Designing a minibinder for an SCP2 domain

A phenylalanine on a target helix, with a methionine one turn along, marks the site considered here. The target is an SCP2 domain-containing protein from Actinomycetes, possibly just one domain of it, and the binder has 70 residues. All structures and effects described come from a prediction model, and real binding may differ.

Target sequence: MSDAQNRFEELRPVIDSTSGDDLVEQIAKQPEGIDGVLDLVFELTPSTFKAEKTRKQQGTFLYEISTPEGAKHYHVEIDHGECRIGKGIPAEHKVKIGVALPDFLQMTTGKLAGPQAFMTGKLKVSGNTFFAMKWRDWFSTL

Starting binder sequence: QKSLAEKIFEAMFDAFMKALNKIEEEFDDDDDDDDFDFDDEDESEKERLLNELFRIFRKFFREFFDFFNQ

The binder lays two helices across the target's Phe130 and Met133 and the nearby Pro115, Phe118 and Met119. Polar and charged residues border this oily patch. Each design edits the best one so far, called the incumbent, and is compared with it.

1. What happens with tyrosine in place of Phe9 and arginine in place of Met17? The design is a poorer predicted binder, with no reliable pose. In the incumbent these first-helix residues cover nonpolar surface: Phe9 lies on the target's Pro115 and Met119, and Met17 on its Phe130 and Met133. Burying a hydroxyl or a charge there is probably costly, though either edit could be responsible.

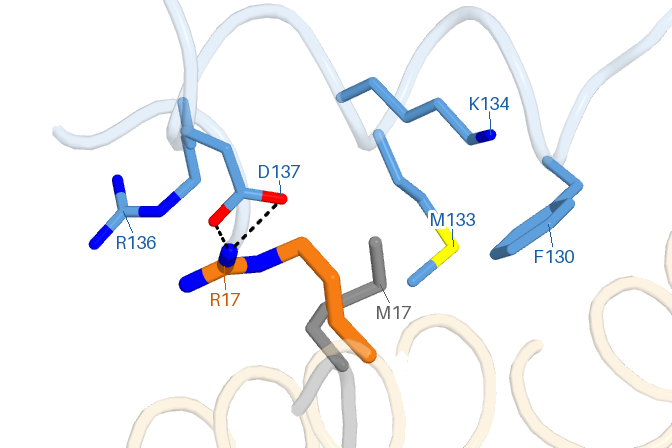
Arginine in place of Met17 near the target's Phe130 and Met133, with the old side chain gray, the new one orange and target residues blue. These views use one predicted model apiece and draw its polar contacts as dashes; only those that persist from model to model count as bonds in the text.

2. How does the binder fare with lysine in place of Asp28 and phenylalanine in place of Arg58? The pair is predicted to improve binding, and this becomes the incumbent. Asp28 only grazed the target's Lys56, whereas Lys28 hydrogen-bonds to its backbone and to Gln57, despite nearing the like-charged Lys134. On the second helix, Phe58 gives up arginine's hydrogen bond to the target's Phe118 backbone but still rests on Phe118 and Met119, plausible partners for an uncharged ring.

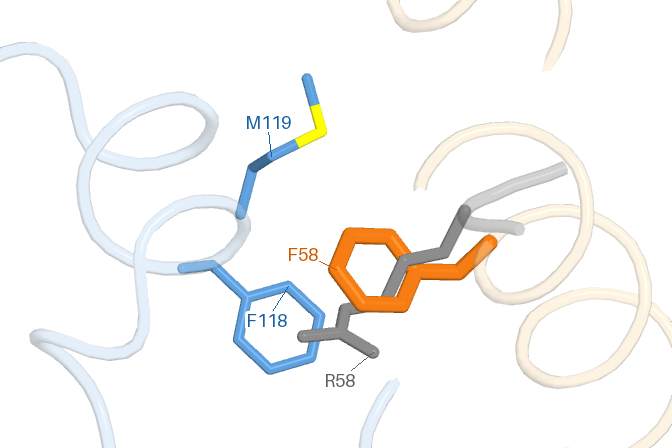
Phenylalanine in place of Arg58, beside the target's Phe118 and Met119.

3. What about glutamate in place of Asp14 and valine in place of Leu20? This is a much poorer predicted binder, and the model cannot place it with confidence. Asp14 formed a salt bridge with the target's Arg136, and Leu20 leaned on its Phe130. Both edits preserve chemical character but alter reach, which may matter at these first-helix positions.

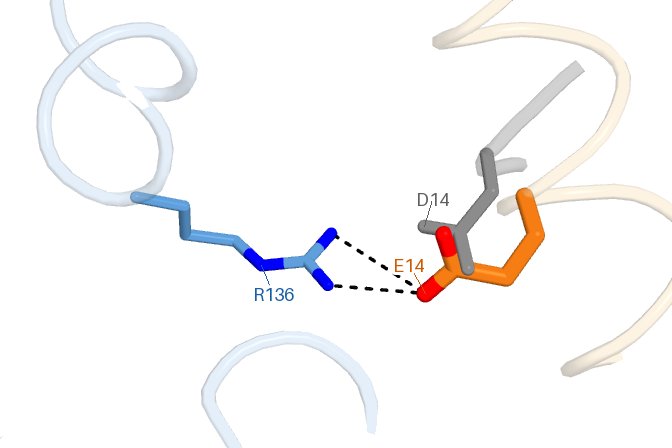
Glutamate in place of Asp14, with the target's Arg136.

4. Does anything change with aspartate in place of both Glu47 and Asn51? Together they are predicted to be helpful, and both are carried forward. On the second helix, Asp47 keeps the salt bridge to the target's Lys94. Asp51, like asparagine, sits against the target's Asn128 and hydrogen-bonds to the backbone of Thr129 and Phe130. The contacts hardly explain the gain, though a negative charge may suit backbone NH groups at the start of a helix.

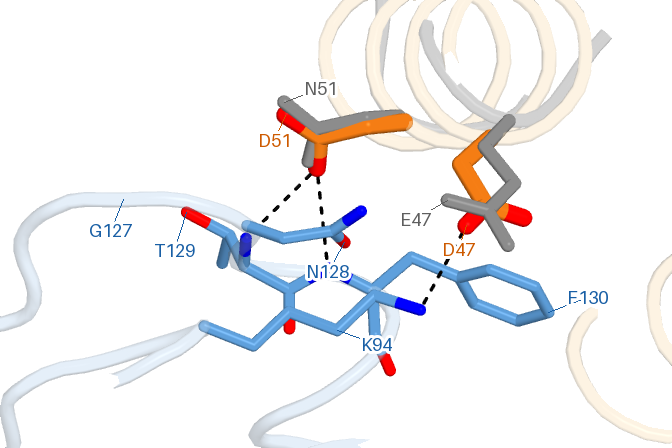
Aspartates in place of Glu47 and Asn51, with the target's Lys94, Asn128, Thr129 and Phe130.

5. What follows from leucine in place of Lys2 and isoleucine in place of Leu20? The edits are predicted to impair binding. Position 2, at the binder's tip, makes no lasting contact either way, and Ile20 still meets the target's Phe130. The binder's Glu10 loses a hydrogen bond to the target's Gln116, but the cause is unclear. Isoleucine, like valine, branches close to the backbone and may fit the helix less comfortably.

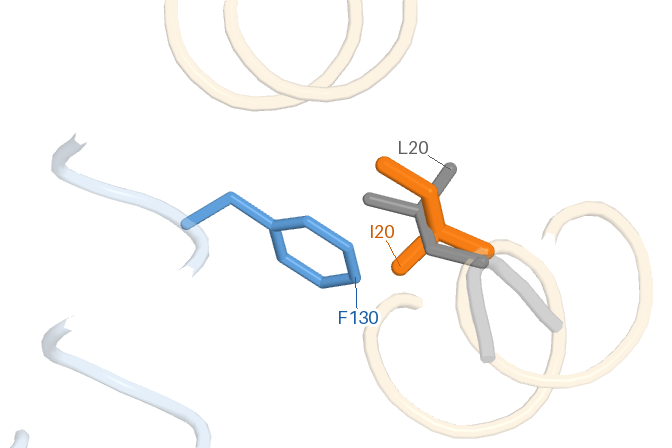
Isoleucine in place of Leu20, next to the target's Phe130.

6. How do glutamate in place of Asp51 and alanine in place of Arg62 turn out? They are predicted to be harmful. Glu51 retains the backbone hydrogen bonds, and Ala62 still touches the target's Met119. However, the binder's Arg55 loses its bonds to the target's Gly127 and Thr129. The longer acid may disturb this neighbor, or the trimmed side chain at 62 may be the cost.

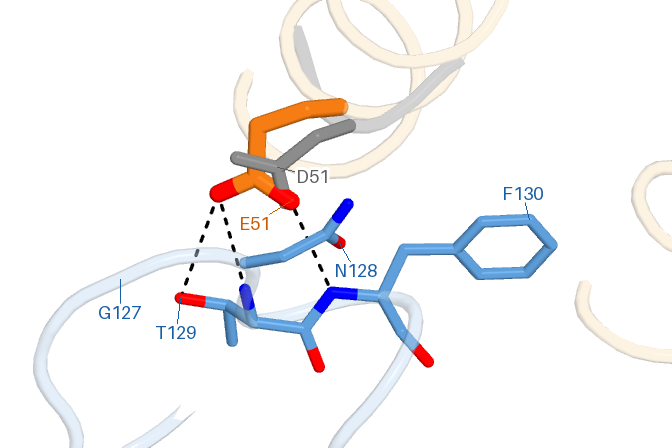
Glutamate in place of Asp51, by the target's Asn128, Thr129 and Phe130.

7. What comes of phenylalanine in place of Leu20 and proline in place of Arg55? Predicted binding is greatly impaired, and no dependable pose emerges. Proline cannot make arginine's hydrogen bonds to the target's Gly127 and Thr129, and it tends to break a helix. A ring at 20 might also crowd the target's Phe130.

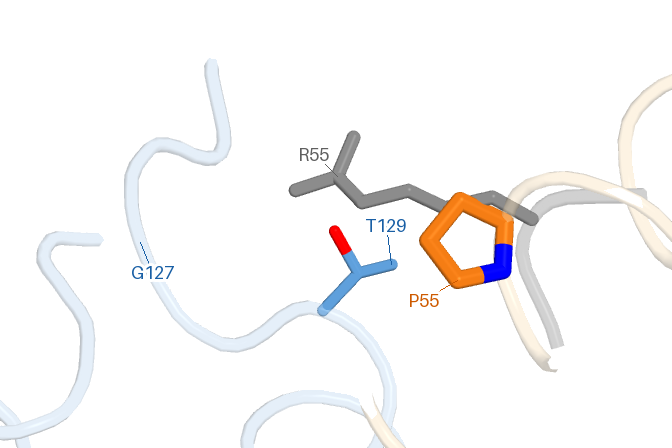
Proline in place of Arg55, near the target's Gly127 and Thr129.

8. What is the effect of glutamate in place of Asp14 alongside tryptophan in place of Phe54? The result is a poorer predicted binder. Glu14 still pairs with the target's Arg136 but approaches its negatively charged Asp137. Trp54 adds the target's Phe118 to the Thr129, Phe130 and Met133 that phenylalanine touched, while the binder's Arg55 loses its bond to Thr129. Repulsion or crowding may outweigh the extra packing.

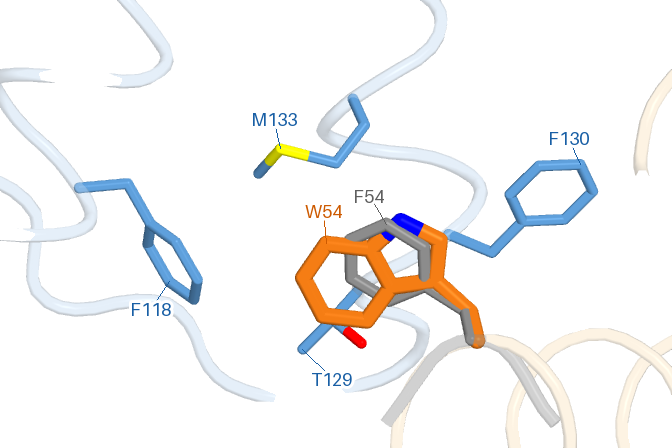
Tryptophan in place of Phe54, among the target's Phe118, Thr129, Phe130 and Met133.

9. Where do tryptophan in place of Met17 and tyrosine in place of Asp51 lead? They are predicted to be very harmful, leaving the binder's placement uncertain. Met17 nestled against the target's Phe130, Met133 and Lys134, and Asp51 bonded to its backbone. Large, rigid rings may be too bulky for one or both spots.

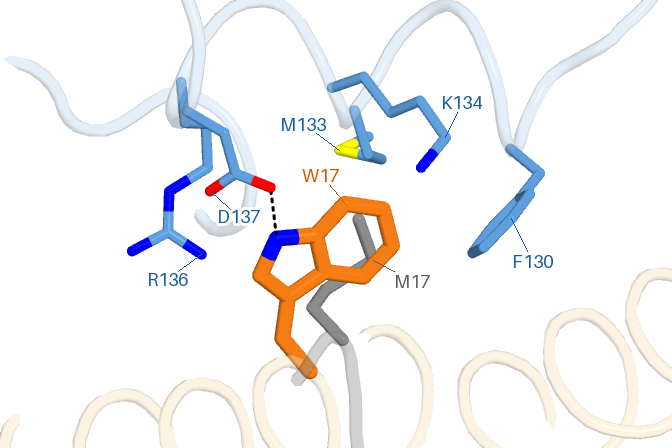
Tryptophan in place of Met17, facing the target's Phe130, Met133 and Lys134.

10. How about glutamine in place of Arg55 and methionine in place of Phe65? The pair is predicted to be harmless but no real help, so the incumbent stays. Gln55 keeps the hydrogen bond to the target's Thr129 and drops the one to Gly127. Near the end of the second helix, Met65 takes over the ring's contact with the target's Met119. Both positions seem to allow some variety.

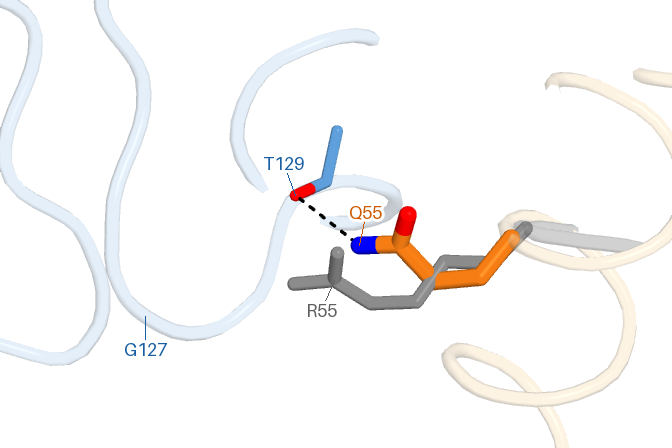
Glutamine in place of Arg55, with the target's Gly127 and Thr129.

11. What do valine in place of Asp29 and arginine in place of Asp51 do? They make a far poorer predicted binder. Val29, in the first helix, forfeits the salt bridge to the target's Lys56. Arg51 still touches the target's Asn128 but loses the backbone bonds, as expected of a side chain that donates hydrogen bonds rather than accepting them. The binder's Asp47 and Arg55 lose their polar links too.

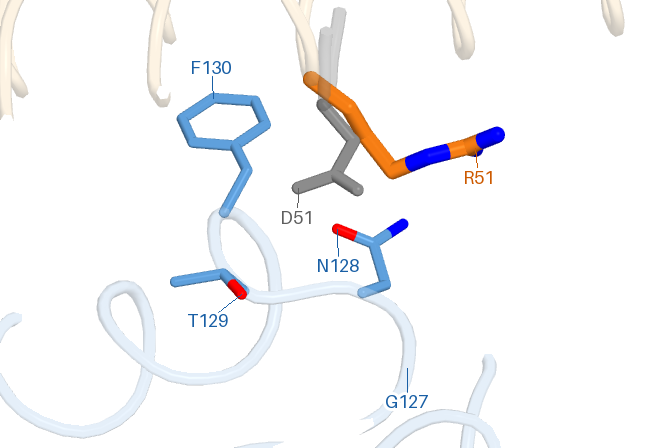
Arginine in place of Asp51, beside the target's Asn128, Thr129 and Phe130.

12. What happens with methionine in place of Phe54 and tyrosine in place of Phe65? This is a better predicted binder and the new incumbent. Both keep their partners: the target's Thr129, Phe130 and Met133 for Met54, and its Met119 for Tyr65. The binder's Phe58 now also reaches the target's Pro115 and Met133, and its Phe61 reaches Met119, though Asp51 loses its bond to the Phe130 backbone. Flexible methionine may let the helix settle closer.

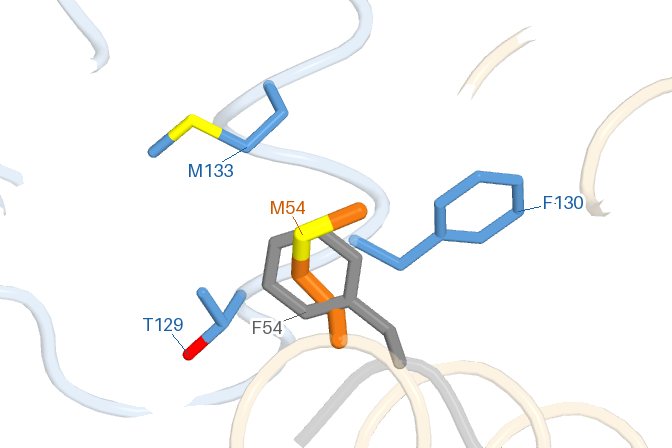
Methionine in place of Phe54, against the target's Thr129, Phe130 and Met133.

13. How does the design respond to leucine in place of Phe9 and valine in place of Asp51? The edits are predicted to impair binding severely. Leu9 no longer holds the target's Pro115 and Met119, perhaps for lack of reach. Val51 touches the target's Asn128 but has no polar group to bond with Thr129. Packing by the binder's Phe58 and Tyr65 shifts as well.

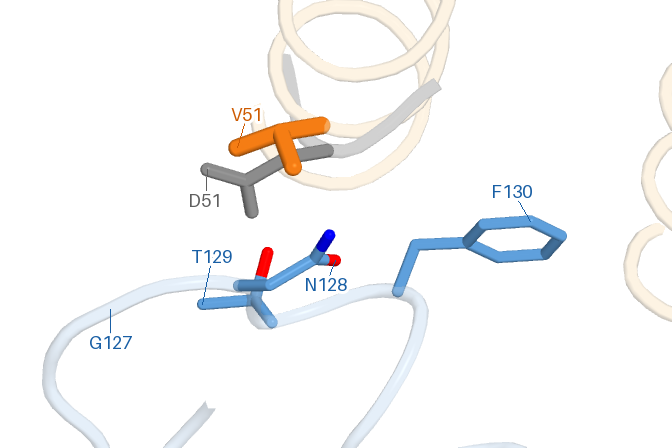
Valine in place of Asp51, near the target's Asn128 and Thr129.

14. What results from tyrosine in place of Asp47 and leucine in place of Phe58? The combination is predicted to be harmful. Tyr47 merely brushes the target's Lys94, where aspartate made a salt bridge. Phe58 spanned the target's Pro115, Phe118, Met119 and Met133, whereas Leu58 keeps only Phe118. Being hydrophobic is apparently not enough to fill this space, although the lost charge could also account for the decline.

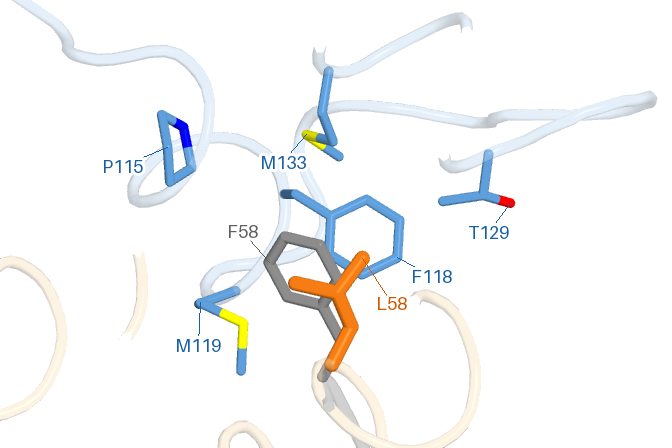
Leucine in place of Phe58, with the target's Pro115, Phe118, Met119 and Met133.

15. What of lysine in place of Arg55 and methionine in place of Phe61? Predicted binding improves, and both edits join the incumbent. Lys55 still bonds to the target's Gly127 backbone and lies along Thr129, though it no longer hydrogen-bonds to that threonine. Met61, further along the second helix, meets the target's Met119 as phenylalanine did. These contacts offer no clear reason for the gain.

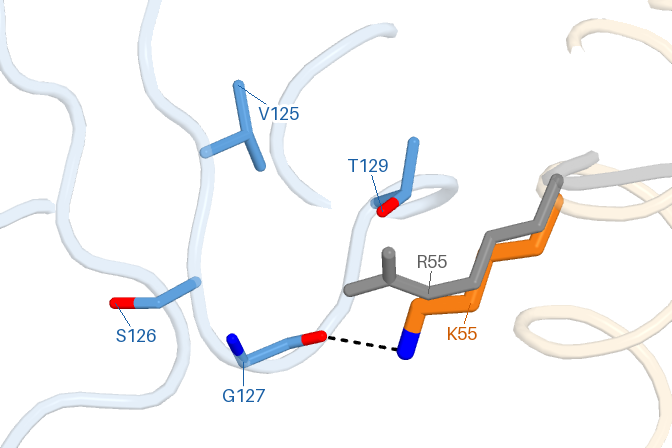
Lysine in place of Arg55, beside the target's Gly127 and Thr129.

16. And glutamine in place of Phe16 with lysine in place of Asp33? They are predicted to be roughly neutral, and neither is kept. Position 16 in the first helix and position 33 in the loop have no persistent target contact before or after, which probably explains the small effect. The binder's Phe58 does slip off the target's Pro115.

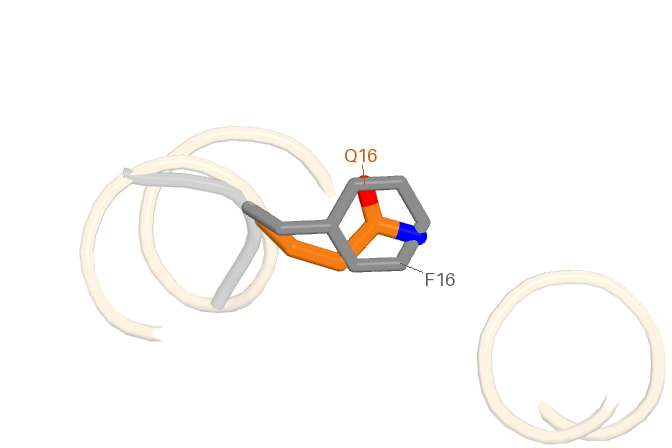
Glutamine in place of Phe16, with no target residue near enough to be drawn.

The best overall is design 15, a far better predicted binder than the start, with a confidently modelled interface. It carries Lys28, Asp47, Asp51, Met54, Lys55, Phe58, Met61 and Tyr65.

Final binder sequence: QKSLAEKIFEAMFDAFMKALNKIEEEFKDDDDDDDFDFDDEDESEKDRLLDELMKIFFKFMREFYDFFNQ

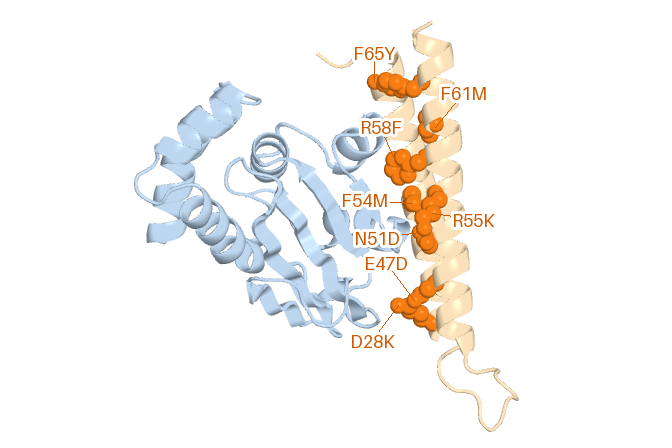
The final complex, with the target pale blue, the binder pale orange and side chains that differ from the start as orange spheres.

What does this target want? Since edits came in pairs, single-position lessons remain inferences. The predictions favor a closely fitted hydrophobic center. The binder's Met17, Leu20, Leu50 and Met54 surround the target's Phe130. Its phenylalanines at 9, 13 and 58 cover the target's Pro115 and the adjoining methionines, while Met61 and Tyr65 meet the target's Met119.

Around that center, the predictions favor a short hydrogen-bond acceptor at binder position 51, best represented by aspartate, facing the backbone of the target's Thr129. They also favor a long donor such as lysine at 55 toward the target's Gly127, and lysine at 28 toward its Lys56 backbone. Acids at binder positions 14, 24, 29 and 47 pair with the target's Arg136, Lys134, Lys56 and Lys94, respectively.

The predictions argue against bulky, positive or nonpolar residues at 51, tryptophan at 17 or 54, arginine at 17, leucine at 9 or 58, and proline within the second helix. Even modest swaps deserve caution, since every design that replaced Phe9, Asp14 or Leu20 is a poorer predicted binder.